# Exploring substitutions in a nanobody against a bacterial MBG domain-containing protein

The target is a bacterial MBG domain-containing protein: MSAANYDITCEQGATFSRKFTVNDNSTPPVARDLSTYSGRMQVRPDVDSSTALLDLLSTGGSPAITLNASGEIEITVTATATAALSQGGVYDLEIESGSGTVERVIQGNFILDKEVTR

The starting nanobody, numbered sequentially along its chain, is: QVQLQESGGGLVQAGDSLRLSCAASGRTDNIYSMGWFRQAPGKEREFVAGIIVSSGRTHYADFVKGRFTISRDNVKNTVYLQMNSLKPEDTAVYYCAALVVLRTGRLIISIDYWGQGTQVTVSS

A model of the two together, with the target as the first chain:
Amino acid sequence: MSAANYDITCEQGATFSRKFTVNDNSTPPVARDLSTYSGRMQVRPDVDSSTALLDLLSTGGSPAITLNASGEIEITVTATATAALSQGGVYDLEIESGSGTVERVIQGNFILDKEVTR
Amino acid sequence: QVQLQESGGGLVQAGDSLRLSCAASGRTDNIYSMGWFRQAPGKEREFVAGIIVSSGRTHYADFVKGRFTISRDNVKNTVYLQMNSLKPEDTAVYYCAALVVLRTGRLIISIDYWGQGTQVTVSS
């Protein structure tokens, strides 16, 4: 099973926010209830890198990833965190059901649009 | 990574026409459809008209009743809303929207992009 392939651009030093809506591929498509799911997104310089540039989770007190019953996954990275990035790379976004099934939803290049003004 | 810029709003009299424009820029190659929504003060945002990029097929909300026409310039990645026979009830902020759709064997992933909106005010 392969993830959707889509490149995303992050502006260095600005708040990054993206929303994906996940539907089951049925006729008609049906939004997936993600209220019991967790999510994780990692960005790495390349797929083999041992160190993540970003490691975003749906858990914790101020989670970077939120998921809801309408199939919406919202990802937010603070301006402080994006300012600290030195390069782009590759990313994927995974979701895990309450029963432990893991699916890779979307992947691609993570393009860092670097600040000119410093 | 898709940016939408609306233009063409303004103040007009009932019965007048306006043409709204929405220019798409950035990574526009995955756009499945573009369209217009509107939001009057104190009301929910509502669908007005949409166009599927690949086929040119159009869809309209019932309240349009043939008064509005959506069209697209493929070369400029620009969508237009020609609004004729305007009524005071058409007063709203009009938003351009683009829908990116990505399909896998098991999932359909959609990503909505929105413009900042353009004000249309129709006085009686």

All structures and effects described here come from computation, and none has been measured in an experiment.

## Leucine 102 to valine and isoleucine 109 to leucine

Both substitutions fall in the nanobody's CDR3 loop. Leu102 rests against target Ala4 and Tyr6, and Ile109 against target Phe20, Val22 and Val105.

The mutant is predicted to diminish binding sharply, so the starting design remains the parent sequence. No reliable bound structure emerges, leaving no contacts to explain the loss.

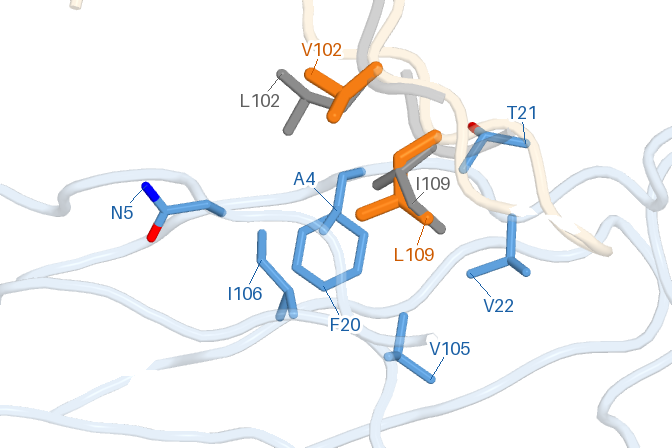
Leucine 102 to valine and isoleucine 109 to leucine near target Ala4, Phe20 and Val22, with old side chains gray, new ones orange and target residues blue. Here and below, any dashes link polar atoms that lie close in one sampled model; the text follows the consensus of the predictions, so the two can differ.

## Threonine 104 to leucine and leucine 107 to glutamine

In CDR3, Thr104 touches target Ala3 and Ala4 and makes a backbone hydrogen bond to target Asn25. Nearby Leu107 covers target Val22.

Together, the substitutions are predicted to destabilize the complex. Gln107 trades Val22 for a hydrogen bond to target Arg32, while Leu104 adds target Ser2 but loses the Asn25 bond. Lost nonpolar packing or rearranged bonds around Asn25 could be responsible.

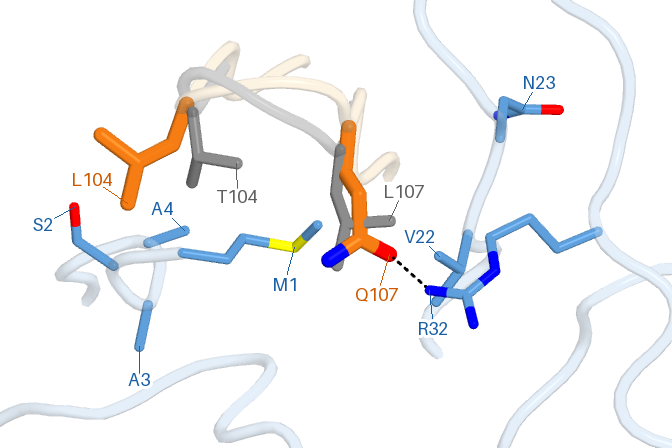
Threonine 104 to leucine and leucine 107 to glutamine, with target Ala3, Ala4, Val22 and Arg32.

## Isoleucine 109 to leucine

This mutant changes only Ile109, which sits against target Phe20, Val22 and Val105.

Leucine is predicted to diminish binding. It keeps Val105 and reaches target Ile106, but leaves Phe20 and Val22. The two side chains are the same size, so this hydrophobic patch probably cares where the branch falls.

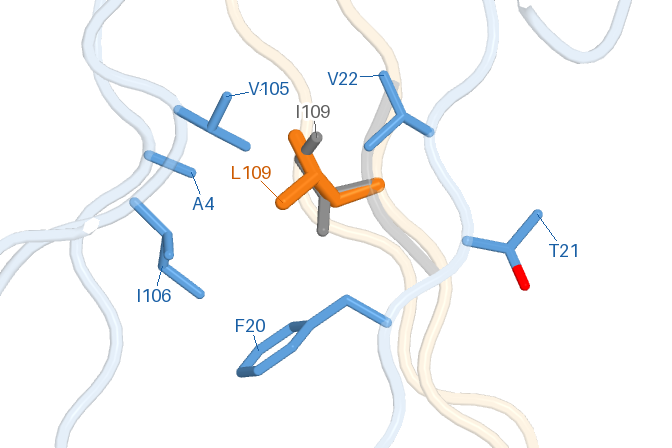
Isoleucine 109 to leucine among target Phe20, Val22, Val105 and Ile106.

## Asparagine 30 to glutamate

Asn30, in CDR1, only grazes target Tyr6.

With glutamate, predicted binding is essentially unchanged, and the substitution is not kept. The longer side chain lies against Tyr6, but that contact seems to be worth little.

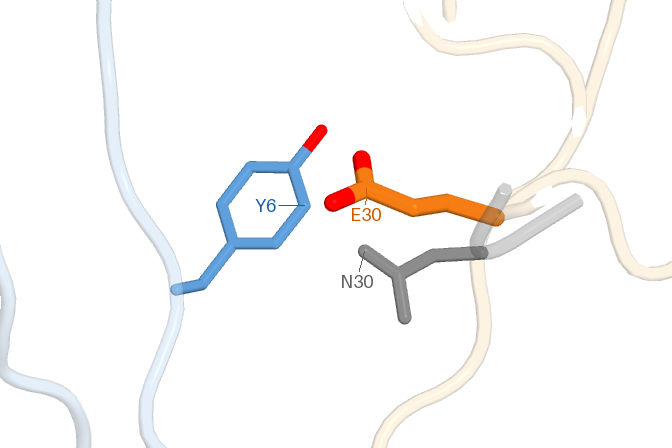
Asparagine 30 to glutamate beside target Tyr6.

## Glycine 105 to arginine

The nanobody's Gly105, in CDR3, makes only glancing contact with target Asn25.

Arginine is predicted to boost binding, and this mutant becomes the parent sequence. The contacts do not explain why: Arg105 also just skims Asn25, and the nanobody's Arg103 loses its hydrogen bond to that residue. Replacing a flexible glycine might steady the loop.

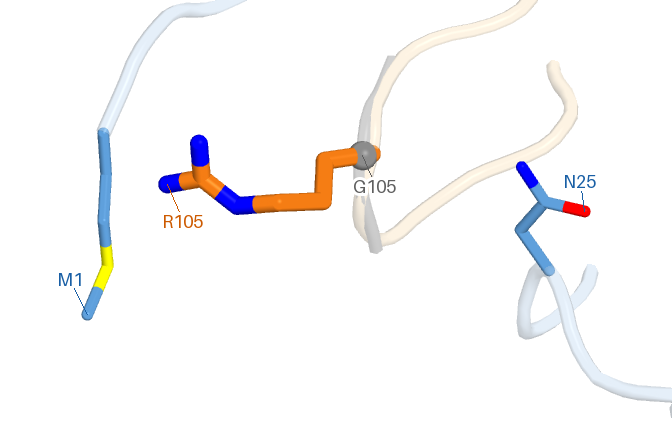
Glycine 105 to arginine near target Met1 and Asn25.

## Arginine 106 to serine and isoleucine 109 to leucine

In the new parent sequence, CDR3's Arg106 touches target Met1, pairs its backbone with target Asn25 and forms a salt bridge with target Glu103. Ile109 meets target Phe20 and Val105.

The pair is predicted to destabilize the complex severely. Ser106 retains Met1 and Asn25 but loses the salt bridge, while Leu109 again leaves Phe20, touching target Val22, Val105 and Ile106. The missing charge may compound the cost of leucine.

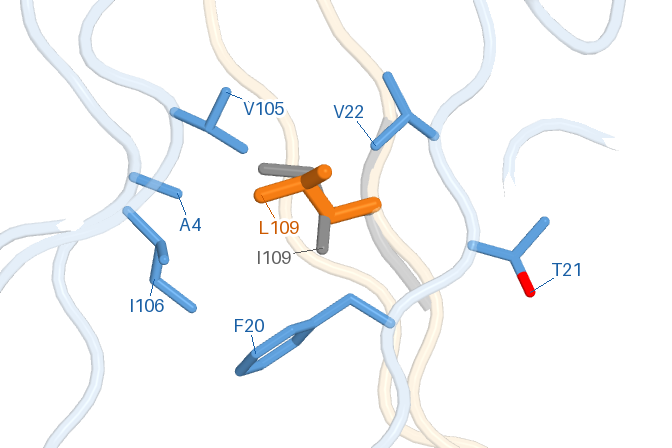
Isoleucine 109 to leucine, shown with target Phe20, Val22, Val105 and Ile106.

## Serine 110 to asparagine

Ser110, in CDR3, hydrogen bonds backbone to backbone with Thr21 on a target strand.

Asparagine makes no appreciable difference to predicted binding and is not adopted. The bond survives, as expected for an interaction that does not use the side chain.

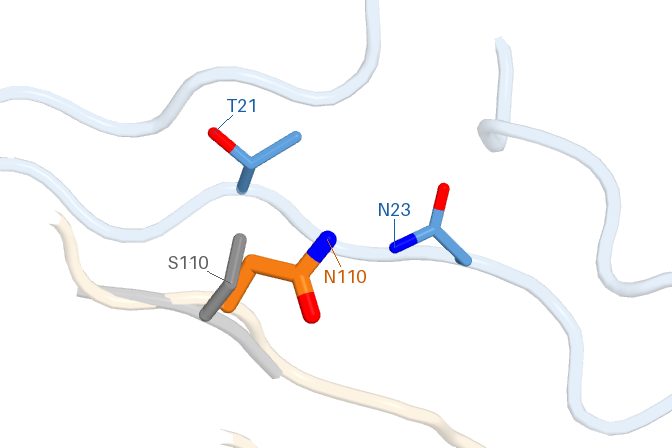
Serine 110 to asparagine alongside target Thr21 and Asn23.

## Asparagine 30 to leucine

Here a hydrophobic side chain replaces Asn30, the CDR1 residue at the fringe of target Tyr6.

Predicted stability stays level, and the parent sequence stands. Like glutamate, leucine makes fuller contact with Tyr6 to no evident benefit.

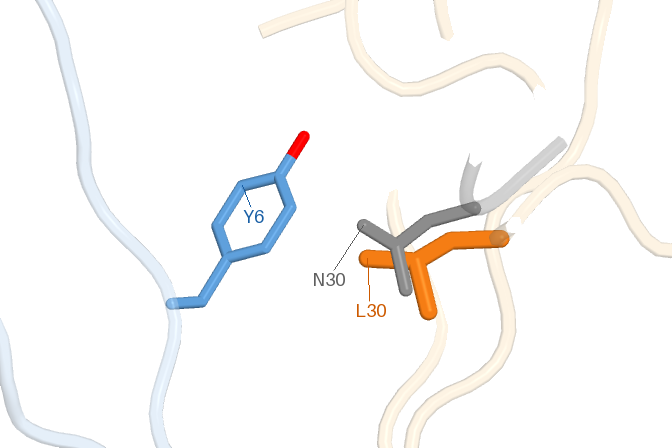
Asparagine 30 to leucine next to target Tyr6.

## Isoleucine 31 to threonine

Ile31, also in CDR1, has no lasting contact with the target.

The mutant is predicted to bind about as well as the parent sequence and is set aside. Thr31 finds no steady partner either, although neighboring Asn30 settles against target Tyr6.

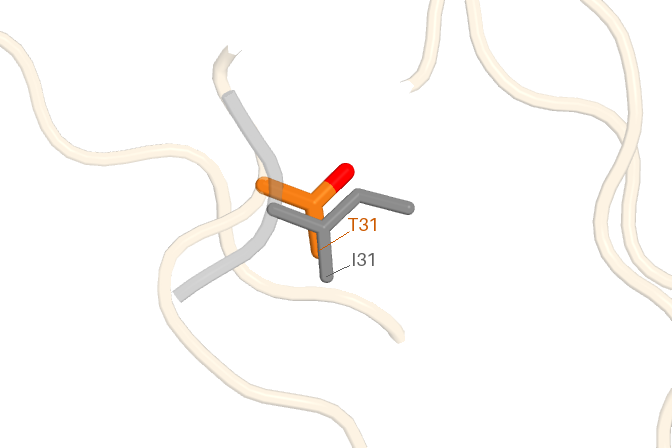
Isoleucine 31 to threonine, with no target residue close enough to show.

## Asparagine 30 to glutamate and isoleucine 108 to arginine

Asn30 brushes target Tyr6. In CDR3, Ile108 pairs its backbone with target Asn23 and leans on target Asn25 and Pro29.

This combination is predicted to diminish binding. Glu30 meets Tyr6, and Arg108 keeps Asn23 and Pro29 but loses Asn25, to which the nanobody's Arg103 regains a hydrogen bond. Glutamate alone was neutral in the earlier parent sequence, so Arg108 is the likelier cause, perhaps fitting less snugly than compact isoleucine.

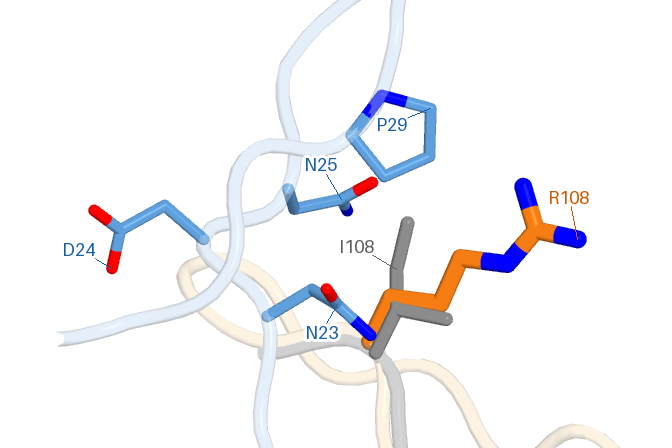
Isoleucine 108 to arginine near target Asn23, Asn25 and Pro29.

## Isoleucine 108 to arginine and tyrosine 113 to phenylalanine

Ile108, with its contacts to target Asn23, Asn25 and Pro29, now changes along with CDR3's Tyr113, which hydrogen bonds to target Tyr6.

The substitutions are predicted to destabilize the complex. Arg108 again gives up Asn25, and Phe113, lacking a hydroxyl, touches Tyr6 without the hydrogen bond. Either loss could contribute.

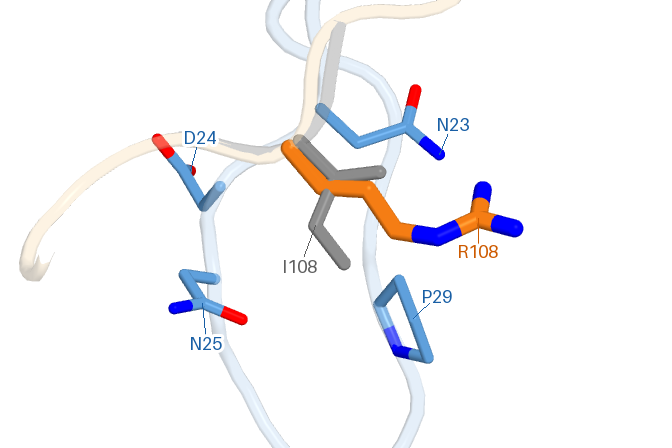
Isoleucine 108 to arginine, with target Asn23, Asp24, Asn25 and Pro29.

## Valine 100 to leucine and isoleucine 111 to leucine

These CDR3 residues both press against target Tyr6, and Ile111 also reaches target Phe20.

The two leucines are predicted to diminish binding. They touch the same target residues as before, so the contacts offer no clear reason. Both substitutions remove a branch next to the backbone, which may matter for the loop's shape.

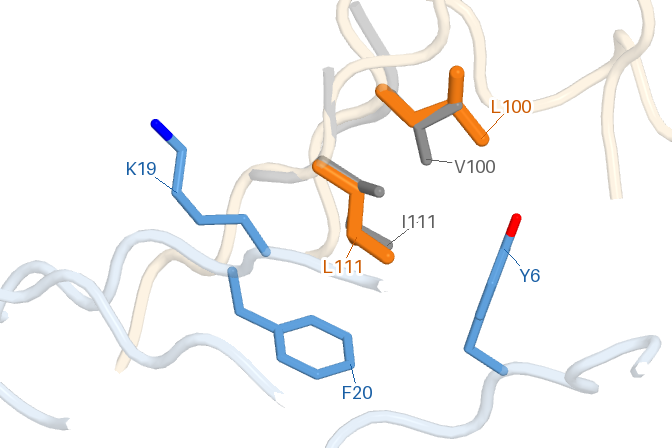
Valine 100 to leucine and isoleucine 111 to leucine around target Tyr6, Lys19 and Phe20.

## Asparagine 30 to valine and arginine 103 to threonine

The nanobody's Asn30 and Arg103 sit at the margins, scarcely reaching target Tyr6 and Asn25, respectively.

Predicted binding holds steady, and neither substitution is retained. Val30 and Thr103 remain just as peripheral, which probably explains the tolerance.

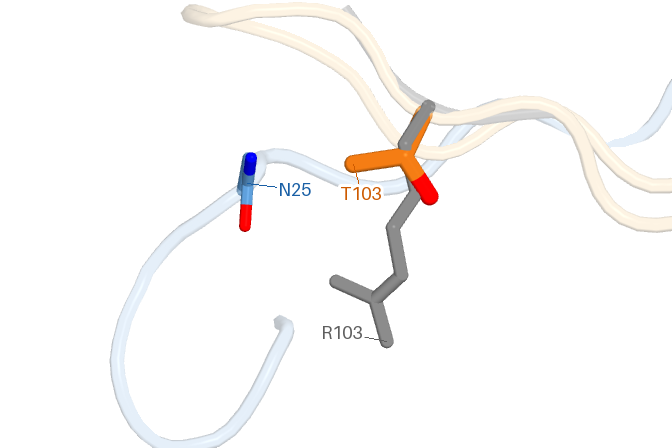
Arginine 103 to threonine near target Asn25.

## Leucine 107 to tyrosine

CDR3's Leu107 lies against target Val22 and Val105 in the parent sequence.

Tyrosine leaves predicted stability about the same and is not carried forward. It keeps both valines, adds target Ser2 and hydrogen bonds to target Glu103. The new bond may merely repay the cost of pulling polar groups away from water.

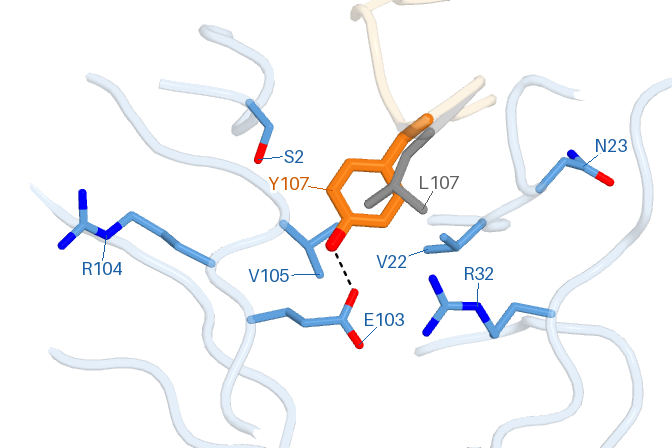
Leucine 107 to tyrosine among target Ser2, Val22, Glu103 and Val105.

## Leucine 102 to isoleucine and isoleucine 108 to phenylalanine

Within CDR3, Leu102 covers target Ala4 and Tyr6, while Ile108 engages target Asn23, Asn25 and Pro29.

This mutant is predicted to diminish binding greatly. Ile102 keeps the same partners, and Phe108 holds its backbone bond and Pro29 but shifts its packing from Asn25 to Asn23. Altered branching or the bulky ring could be at fault, since neither is tested alone.

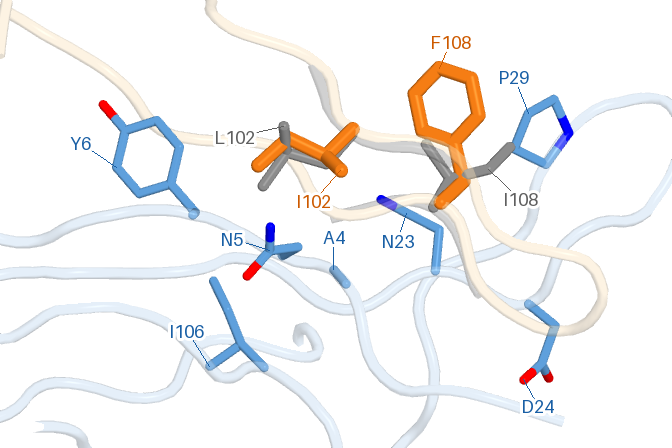
Leucine 102 to isoleucine and isoleucine 108 to phenylalanine, with target Ala4, Tyr6, Asn23 and Pro29.

## Methionine 34 to arginine and isoleucine 111 to threonine

Met34, in CDR1, makes no persistent target contact. Ile111, in CDR3, sits against target Tyr6 and Phe20.

The pair is predicted to stabilize the complex, and both substitutions enter the parent sequence. Thr111 keeps both aromatic contacts and adds hydrogen bonds to target Arg18 and the backbone of target Lys19. Arg18 also engages the nanobody's Asp112 and Tyr113 while releasing its Gln1. Threonine plausibly helps by combining isoleucine's branching with a hydroxyl, although Arg34, still without a steady target contact, could contribute indirectly.

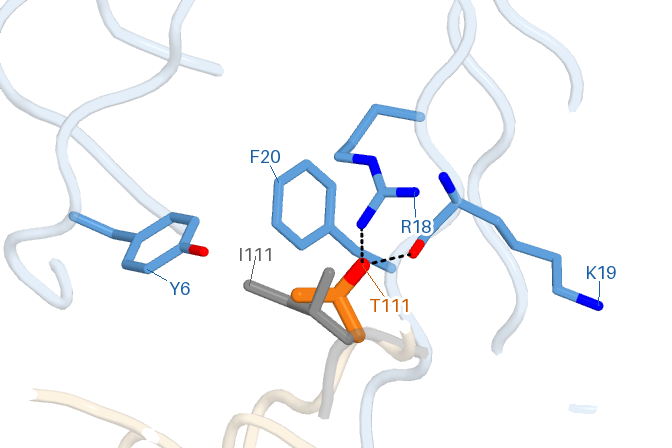
Isoleucine 111 to threonine beside target Tyr6, Arg18, Lys19 and Phe20.

## The resulting nanobody

The best design combines methionine 34 to arginine, glycine 105 to arginine and isoleucine 111 to threonine. Together they are predicted to boost binding greatly over the start, with a confidently modelled interface.

Its sequence is: QVQLQESGGGLVQAGDSLRLSCAASGRTDNIYSRGWFRQAPGKEREFVAGIIVSSGRTHYADFVKGRFTISRDNVKNTVYLQMNSLKPEDTAVYYCAALVVLRTRRLIISTDYWGQGTQVTVSS

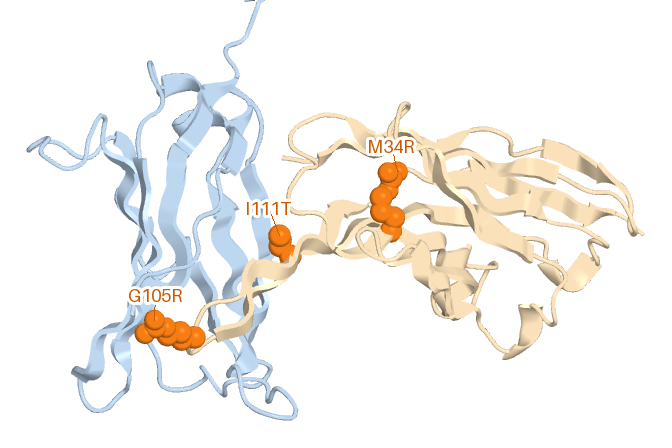
The whole final complex, with the target pale blue, the nanobody pale orange and side chains that differ from the start as orange spheres.

## What this target wants from a binder

The predictions favor an interface carried by CDR3, whose backbone at positions 106, 108 and 110 pairs with target Asn25, Asn23 and Thr21. Around those bonds, nonpolar shape appears to matter. The clearest case is the nanobody's Ile109 against target Phe20, where even leucine falls short. Double mutants suggest also keeping its Val100, Leu102, Thr104, Arg106, Ile108 and Tyr113, while position 107 accepts leucine or tyrosine against target Val22.

The predicted gains come with arginine at nanobody position 105, and with threonine at 111, beside target Arg18, accompanied by Arg34. Changes at nanobody positions 30, 31, 103 and 110 offer little. The predictions argue against putting arginine or phenylalanine at 108, and against treating leucine, isoleucine and valine as interchangeable at the center of this interface.